# Residue-level analysis of a nanobody against a DUF4347 domain-containing protein

## The starting design and its pose

The starting design was a nanobody (VHH) modelled against a DUF4347 domain-containing protein from Enterobacterales. Every structure and binding outcome described here was predicted computationally rather than measured. Residues are numbered sequentially along each chain, without an antibody numbering scheme.

Target sequence: MILIVCTDDPELEHVASASMAQYQSVFKSSYKIFHSELRLLEQNENLFIISHGAFQGDNDRPVIGDKAQAFYVNGDTLYLNVKSIFPPGYTGNVYIDACESADSTEVLLSFAQTFYLELHADSPASKVFGLTGVSSGLIPLPDNTAWVNVSLENQ

Starting nanobody: QVQLQESGGGLVQPGGSLRLSCAASGRTFSTYFMSWFRQAPGKEREFVATAGRSGSRTFYADSVQGRFTVSRDNAKNTVYLQMNSLKPEDTAVYYCAIGEGGGAISSALYWGQGTQVTVSS

This is the structural model for those sequences.
Amino acid sequence: MILIVCTDDPELEHVASASMAQYQSVFKSSYKIFHSELRLLEQNENLFIISHGAFQGDNDRPVIGDKAQAFYVNGDTLYLNVKSIFPPGYTGNVYIDACESADSTEVLLSFAQTFYLELHADSPASKVFGLTGVSSGLIPLPDNTAWVNVSLENQ
Amino acid sequence: QVQLQESGGGLVQPGGSLRLSCAASGRTFSTYFMSWFRQAPGKEREFVATAGRSGSRTFYADSVQGRFTVSRDNAKNTVYLQMNSLKPEDTAVYYCAIGEGGGAISSALYWGQGTQVTVSS
């Protein structure tokens, strides 16, 4: 499942449609968080969250959201808002394709780490991945070396 | 003619609760998102919460997650915002919005006139 976490963004809609067109076996469905009724994930289905750049937001917390800054959300709040789409015993992985979603400091967790901590409490077998730096035009495949596994940092 | 009317605002002490209502008239909106926004003095209007078409799908801003609950009654063409554990920073004019999407001012097709919420000791 591709989930677009923005209010209204033609660029991210194009990224989703282009990724689905090129890699149909990996990317099968796309949803917009504010325009779609979301379905339940399959138990082992990967979730691909796409959004604009995570940077230190208000109060030094990383966020994702709109390029024009109309909407932002942090990782723990995002999980709490979408947790109902995760089935009991969920084992799929979550890939957060947003700039700096795996960026962190000694004292500040990344966006992907804050999402993982909430998800892990409900779904301990699942892993979460983010990106450091700039995101490319298509969603990276799960085997792309650009993915940073933030689940290993909290085992 | 479409009209949205918010009600239930007022003055409340910190830690208190309020329940806002927004009644829509002129047509049914069961196929639309119903949302709450707020605007404090000197600030831009910000997203608070949205209810999806059925009301089972909800989304809350960081600042209100765990304290506010959005719900809707499609038979009454009405959206509600239950506000608990209110803080001074929740002081704002609260606006009801209806649109094809939930999270952006630009996605709203219809706006209410707003209701004032003031949280002060």
């Amino acid at each position: 499942m591709i989930l677009i976490v923005c209010t209204d963004d033609p660029e991210l809609e194009h990224v989703a449609s282009a990724s689905m067109a090129q890699y149909q076996s990996v990317f099968k469905s796309s949803y917009k968080i504010f325009h779609s009724e979301l379905r339940l994930l399959e138990q082992n289905e990967n979730l691909f969250i796409i959004s604009h750049g995570a940077f230190q937001g208000d109060n030094d917390r990383p966020v994702i959201g709109d390029k024009a800054q109309a909407f932002y959300v942090n990782g723990d709040t995002l999980y709490l808002n979408v947790k109902s789409i995760f089935p009991p015993g969920y084992t799929g992985n979550v890939y957060i394709d947003a700039c700096e979603s795996a960026d962190s400091t000694e004292v500040l967790l990344s966006f992907a780490q804050t999402f993982y901590l909430e998800l892990h409490a409900d779904s301990p077998a699942s892993k979460v991945f983010g990106l450091t730096g700039v995101s490319s035009g298509l969603i990276p495949l799960p085997d792309n070396t650009a993915w940073v596994n933030v689940s290993l940092e909290n085992q | 003619q479409v009209q949205l009317q918010e009600s239930g605002g007022g003055l409340v002490q910190p830690g208190g609760s309020l329940r806002l209502s927004c009644a829509a008239s002129g047509r049914t909106f069961s196929t639309y998102f119903m949302s709450w926004f707020r605007q404090a003095p000197g600030k831009e209007r910000e997203f608070v919460a949205t209810a999806g078409r059925s009301g089972s799908r909800t989304f809350y801003a960081d600042s209100v997650q765990g304290r506010f609950t959005v719900s809707r009654d499609n038979a009454k063409n009405t959206v509600y915002l239950q506000m608990n554990s209110l803080k001074p920073e929740d002081t704002a004019v609260y606006y009801c919005a209806i649109g094809e999407g939930g999270g952006a001012i630009s996605s709203a097709l219809y706006w209410g006139q707003g209701t004032q919420v003031t949280v002060s000791s």

The nanobody covered a target loop running from I33 to L38. Binder F33, T50 and F59 gathered around target F34, whose backbone paired with binder G102. Binder F59 also reached target F71 and V73, while framework residues Y60, D62 and Q65 met a helix bearing target T77, L80 and N81. Each trial edited the best design so far, called the parent.

## F33L

Binder F33, in CDR1, rested against target F34 and H35. In the F33L variant, predicted recognition of the target was far poorer than in the parent. No reliable pose emerged, suggesting that leucine lacked the broad face needed to cover these rings.

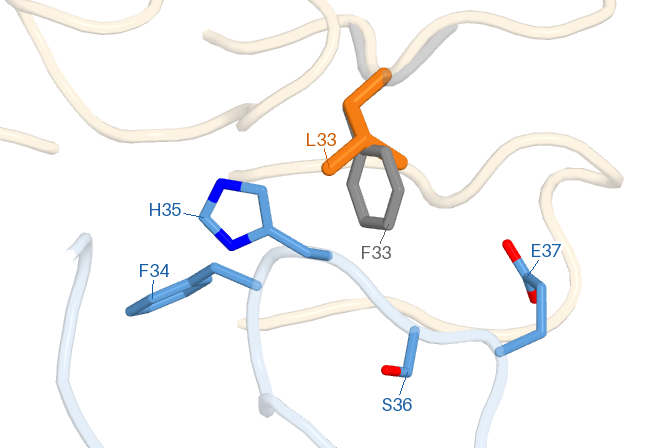
F33L overlaid on the parent's pose near target F34 and H35, with the old side chain gray, the new one orange and target residues blue. These views use one predicted model apiece and draw its polar contacts as dashes; some don't hold up in repeat predictions, and the text doesn't count them.

## A104D

Binder A104, in CDR3, touched target T7. Predicted binding was essentially unchanged by A104D, which was not kept. Aspartate still touched T7, and binder R53 gained a salt bridge to target E37, but contacts with target H35, F71 and L78 were lost elsewhere. These changes may have cancelled.

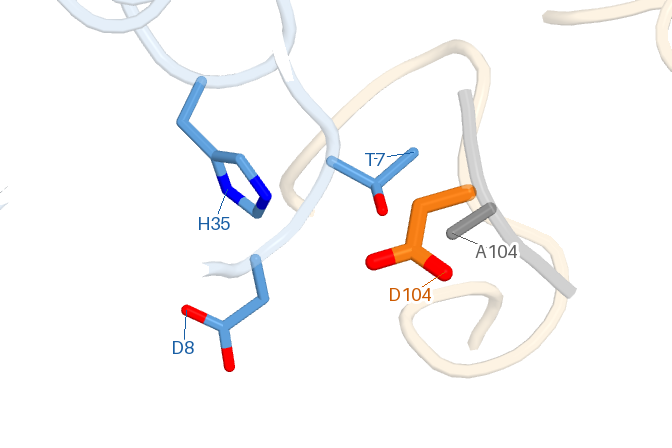
A104D beside target T7, D8 and H35.

## G102K

Binder G102, in CDR3, formed a backbone-to-backbone hydrogen bond with target F34. The outcome of G102K for modelled engagement was a large loss. The complex could not be placed reliably, perhaps because a long, charged side chain did not fit where the backbones met.

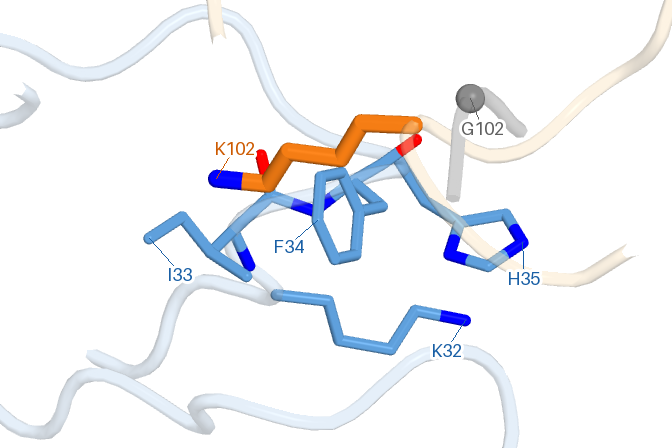
G102K overlaid on the parent's pose near target K32 to H35.

## F33W

This edit enlarged the binder ring lying against target F34 and H35. In the F33W variant, predicted recognition improved, and it became the parent. Tryptophan kept the same partners and probably covered them more fully, consistent with the loss seen for the smaller leucine.

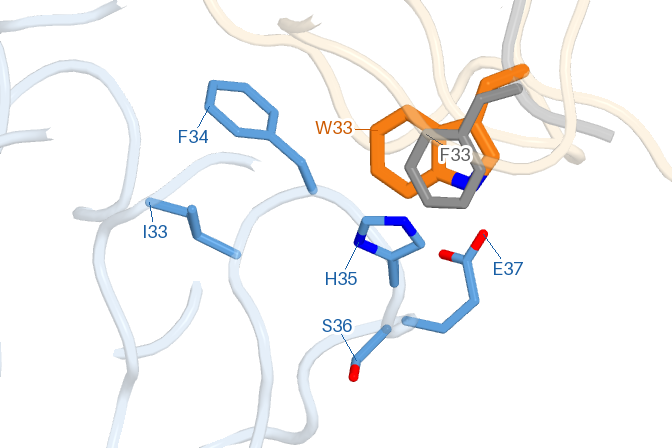
F33W beside target I33 to E37.

## R53A and S107V

Binder R53, in CDR2, hydrogen-bonded through its backbone to target E37, while binder S107, in CDR3, grazed target H35. The predicted change in binding was a large decrease, and both edits were discarded. No dependable pose remained. Either lost polar side chain could have mattered, but the pairing prevented attribution.

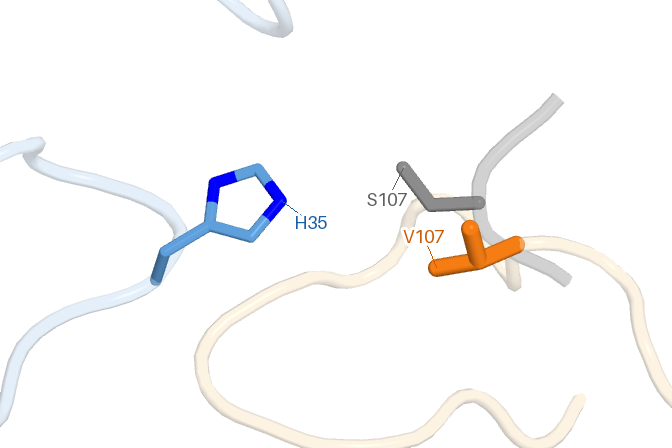
S107V overlaid on the parent's pose near target H35.

## R57S and F59G

In CDR2, binder R57 contacted target L38 and hydrogen-bonded to S84, while binder F59 lay among target I33, F34, F71, V73, L78 and N81. The outcome for predicted engagement was a large loss, with no trustworthy pose. Removing the ring from this mostly hydrophobic patch was a plausible cause, although the edits were not separated.

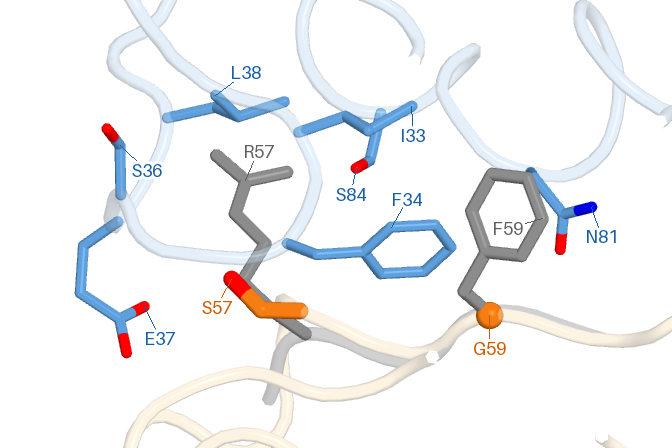
R57S and F59G overlaid on the parent's pose near target I33, F34, L38, N81 and S84.

## S107D

Binder S107 made only marginal contact with target H35. In the S107D variant, predicted recognition roughly equalled that of the parent, which was retained. Aspartate hydrogen-bonded to H35, but such a bond at the rim may barely repay the cost of displacing water.

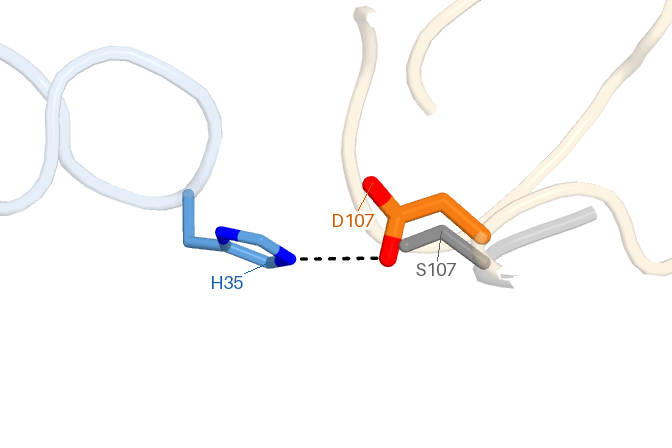
S107D beside target H35.

## R57Q

This edit placed a neutral amide at binder R57, which touched target L38 and hydrogen-bonded to S84. Predicted binding increased, and R57Q was carried forward. Glutamine kept the L38 contact without the S84 bond, and binder S54 gained a hydrogen bond to target E37. The shorter side chain may have let CDR2 settle better, outweighing a new like-charge approach between binder D62 and target D58.

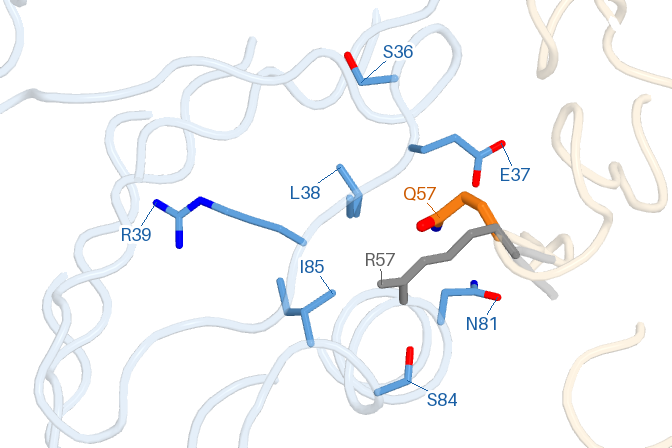
R57Q among target S36 to R39, N81, S84 and I85.

## S54P and A104Q

Binder S54, in CDR2, hydrogen-bonded to target E37, and binder A104 touched target T7. The outcome for modelled engagement was a loss, and neither edit was kept. Glutamine added a hydrogen bond to T7, whereas proline made no stable contact. Binder R53 exchanged its hydrogen bonds to target H35 and E37 for a salt bridge to E37, and binder S56 and Q57 gained contacts with that loop. Proline may have distorted CDR2, though its effect was not isolated.

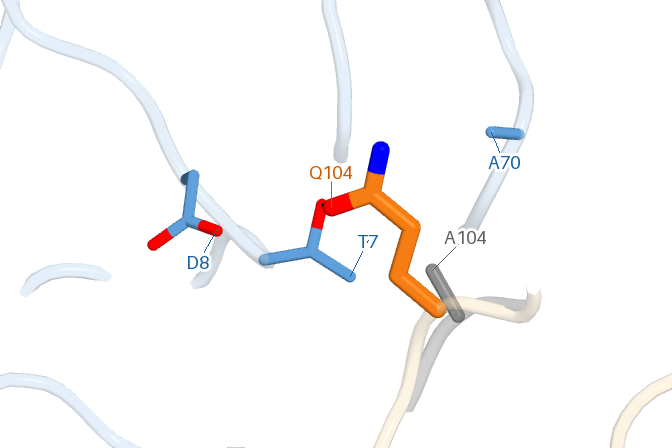
A104Q beside target T7, D8 and A70.

## S56V and G102A

Binder S56, in CDR2, hydrogen-bonded to target E37, and binder G102 paired with the backbone of target F34. In the double variant, predicted recognition improved, and both edits entered the parent. Alanine preserved the backbone bond and added packing against F34. Valine had no persistent partner, and binder F59 and D62 lost contacts with target L78 and the N74 backbone, respectively. A snugly fitting methyl group could explain the gain, but neither edit was tested alone.

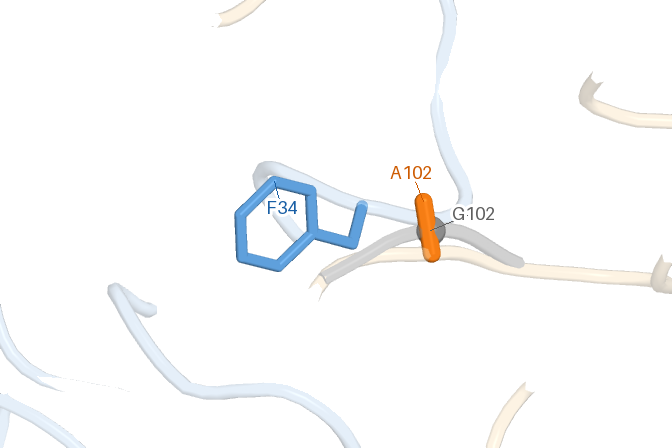
G102A beside target F34.

## W33Y and A102G

Binder W33 lay against target F34 and H35, while binder A102 both touched F34 and bonded to its backbone. The predicted change in binding was a large decrease, so the parent stood. Tyrosine kept both partners and added a hydrogen bond to the target S36 backbone, while glycine retained only its backbone bond. Reduced packing around F34 probably outweighed the new bond, with the share of each edit unresolved.

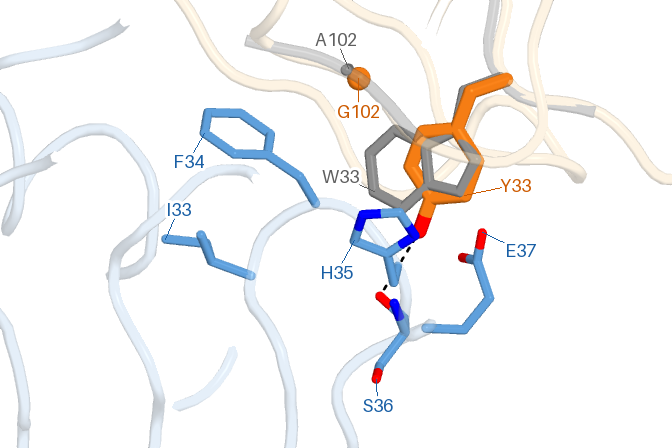
W33Y and A102G beside target I33 to E37.

## A102L

This edit lengthened binder A102, whose methyl group touched target F34. The outcome for predicted engagement was a large loss. Leucine kept both the packing and the backbone bond, but binder A104 lost target T7. The extra bulk may have displaced CDR3, although the contacts did not explain so large a decline.

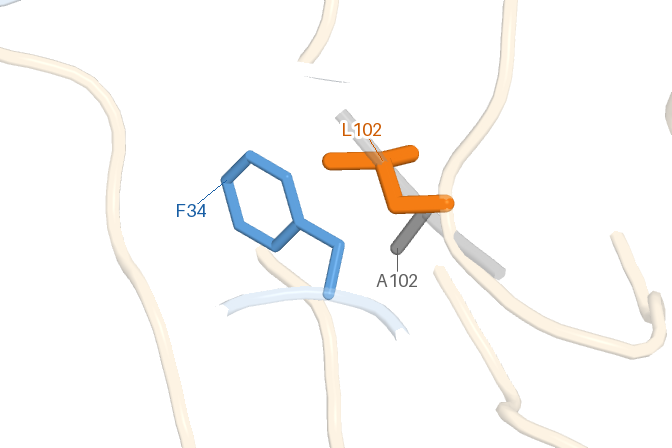
A102L beside target F34.

## F59K

Binder F59 contacted target I33, F34, F71, V73 and N81. In the F59K variant, predicted recognition was far poorer, and no credible pose was found. Lysine would have put a charge into a largely nonpolar patch while removing the ring that filled it. This single edit also supported the suspected role of F59G earlier.

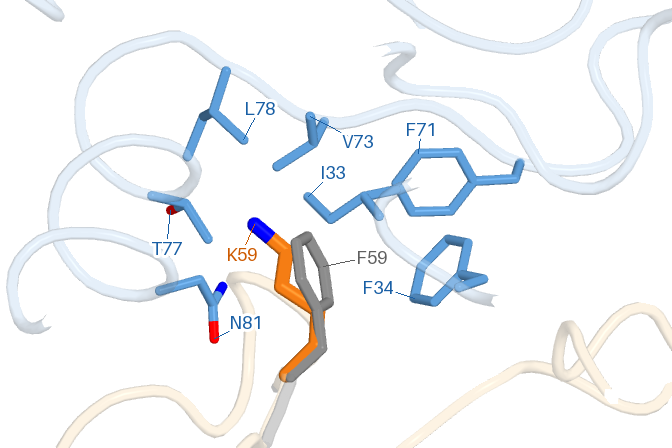
F59K overlaid on the parent's pose near target I33, F34, F71, V73 and N81.

## G103K

Binder G103, in CDR3, lightly brushed target T7, F34, A70 and F71. Predicted binding decreased with G103K, which was set aside. Lysine only skimmed target D8, forming no salt bridge, and binder A104 lost target T7. The loop had probably shifted to accommodate the side chain.

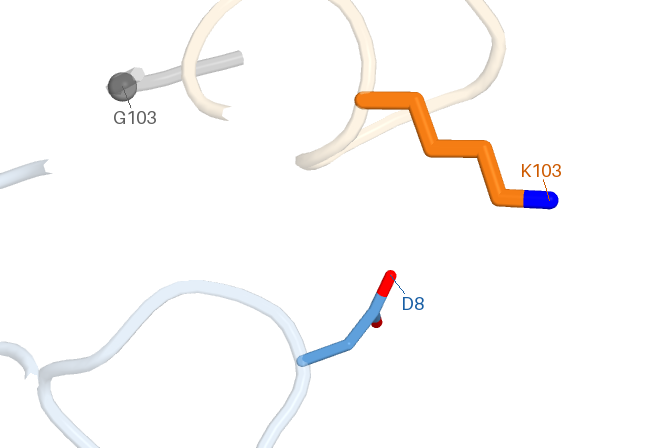
G103K near target D8, with the parent overlaid on the new pose.

## A102T

This edit introduced a branched, polar side chain at binder A102, next to target F34. The outcome for modelled engagement was a large loss, without a reliable pose. Together with lysine and leucine, threonine suggested that this position had room for little beyond a methyl group.

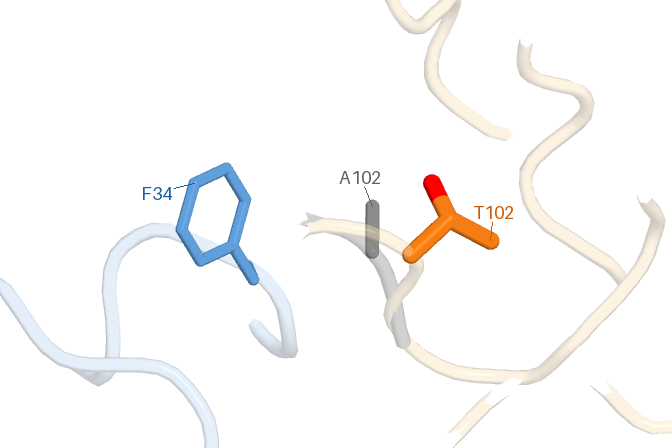
A102T overlaid on the parent's pose near target F34.

## G101F

Binder G101, in CDR3, made glancing contact with target F34 and H35. In the G101F variant, predicted recognition was poorer, and the parent was retained. The ring settled against H35, and binder F59 and D62 regained contacts with target L78 and N74. These additions did not explain the loss, which may have reflected a need for glycine's flexibility.

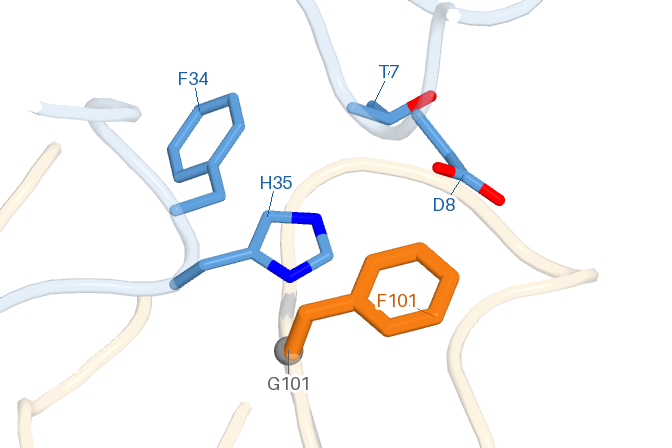
G101F near target T7, D8, F34 and H35.

## The best design and what the target favors

The best design carried F33W, S56V, R57Q and G102A. Its modelled interface was confident, and it was predicted to bind far better than the starting nanobody.

Final nanobody: QVQLQESGGGLVQPGGSLRLSCAASGRTFSTYWMSWFRQAPGKEREFVATAGRSGVQTFYADSVQGRFTVSRDNAKNTVYLQMNSLKPEDTAVYYCAIGEGAGAISSALYWGQGTQVTVSS

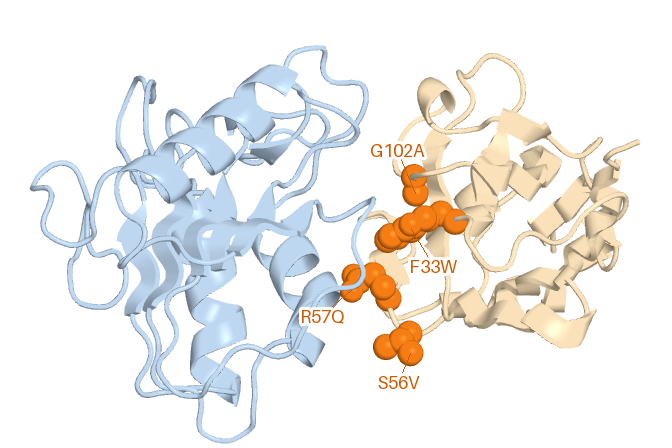
The final complex, with the target pale blue, the binder pale orange and side chains that differ from the start shown as orange spheres.

The predictions favored close packing around target F34. This meant a large aromatic at binder position 33, with tryptophan the best tried, and phenylalanine at 59 spanning target I33, F34, F71 and V73. Binder position 102 needed a very small residue that preserved the backbone pairing, with alanine present in the best design. Glutamine was preferred to arginine at 57, beside target L38.

Around this core, the best model held polar contacts from binder R53 and S54 to target H35 and E37, and from binder Y60 and D62 to target N81, N74 and T77, although none was tested alone. The predictions disfavored leucine at binder 33, lysine at 59, anything larger than alanine at 102, and bulky replacements for glycines 101 and 103. Aspartate at 104 or 107 was tolerated without benefit, and an added hydrogen bond or salt bridge did not by itself ensure better predicted binding.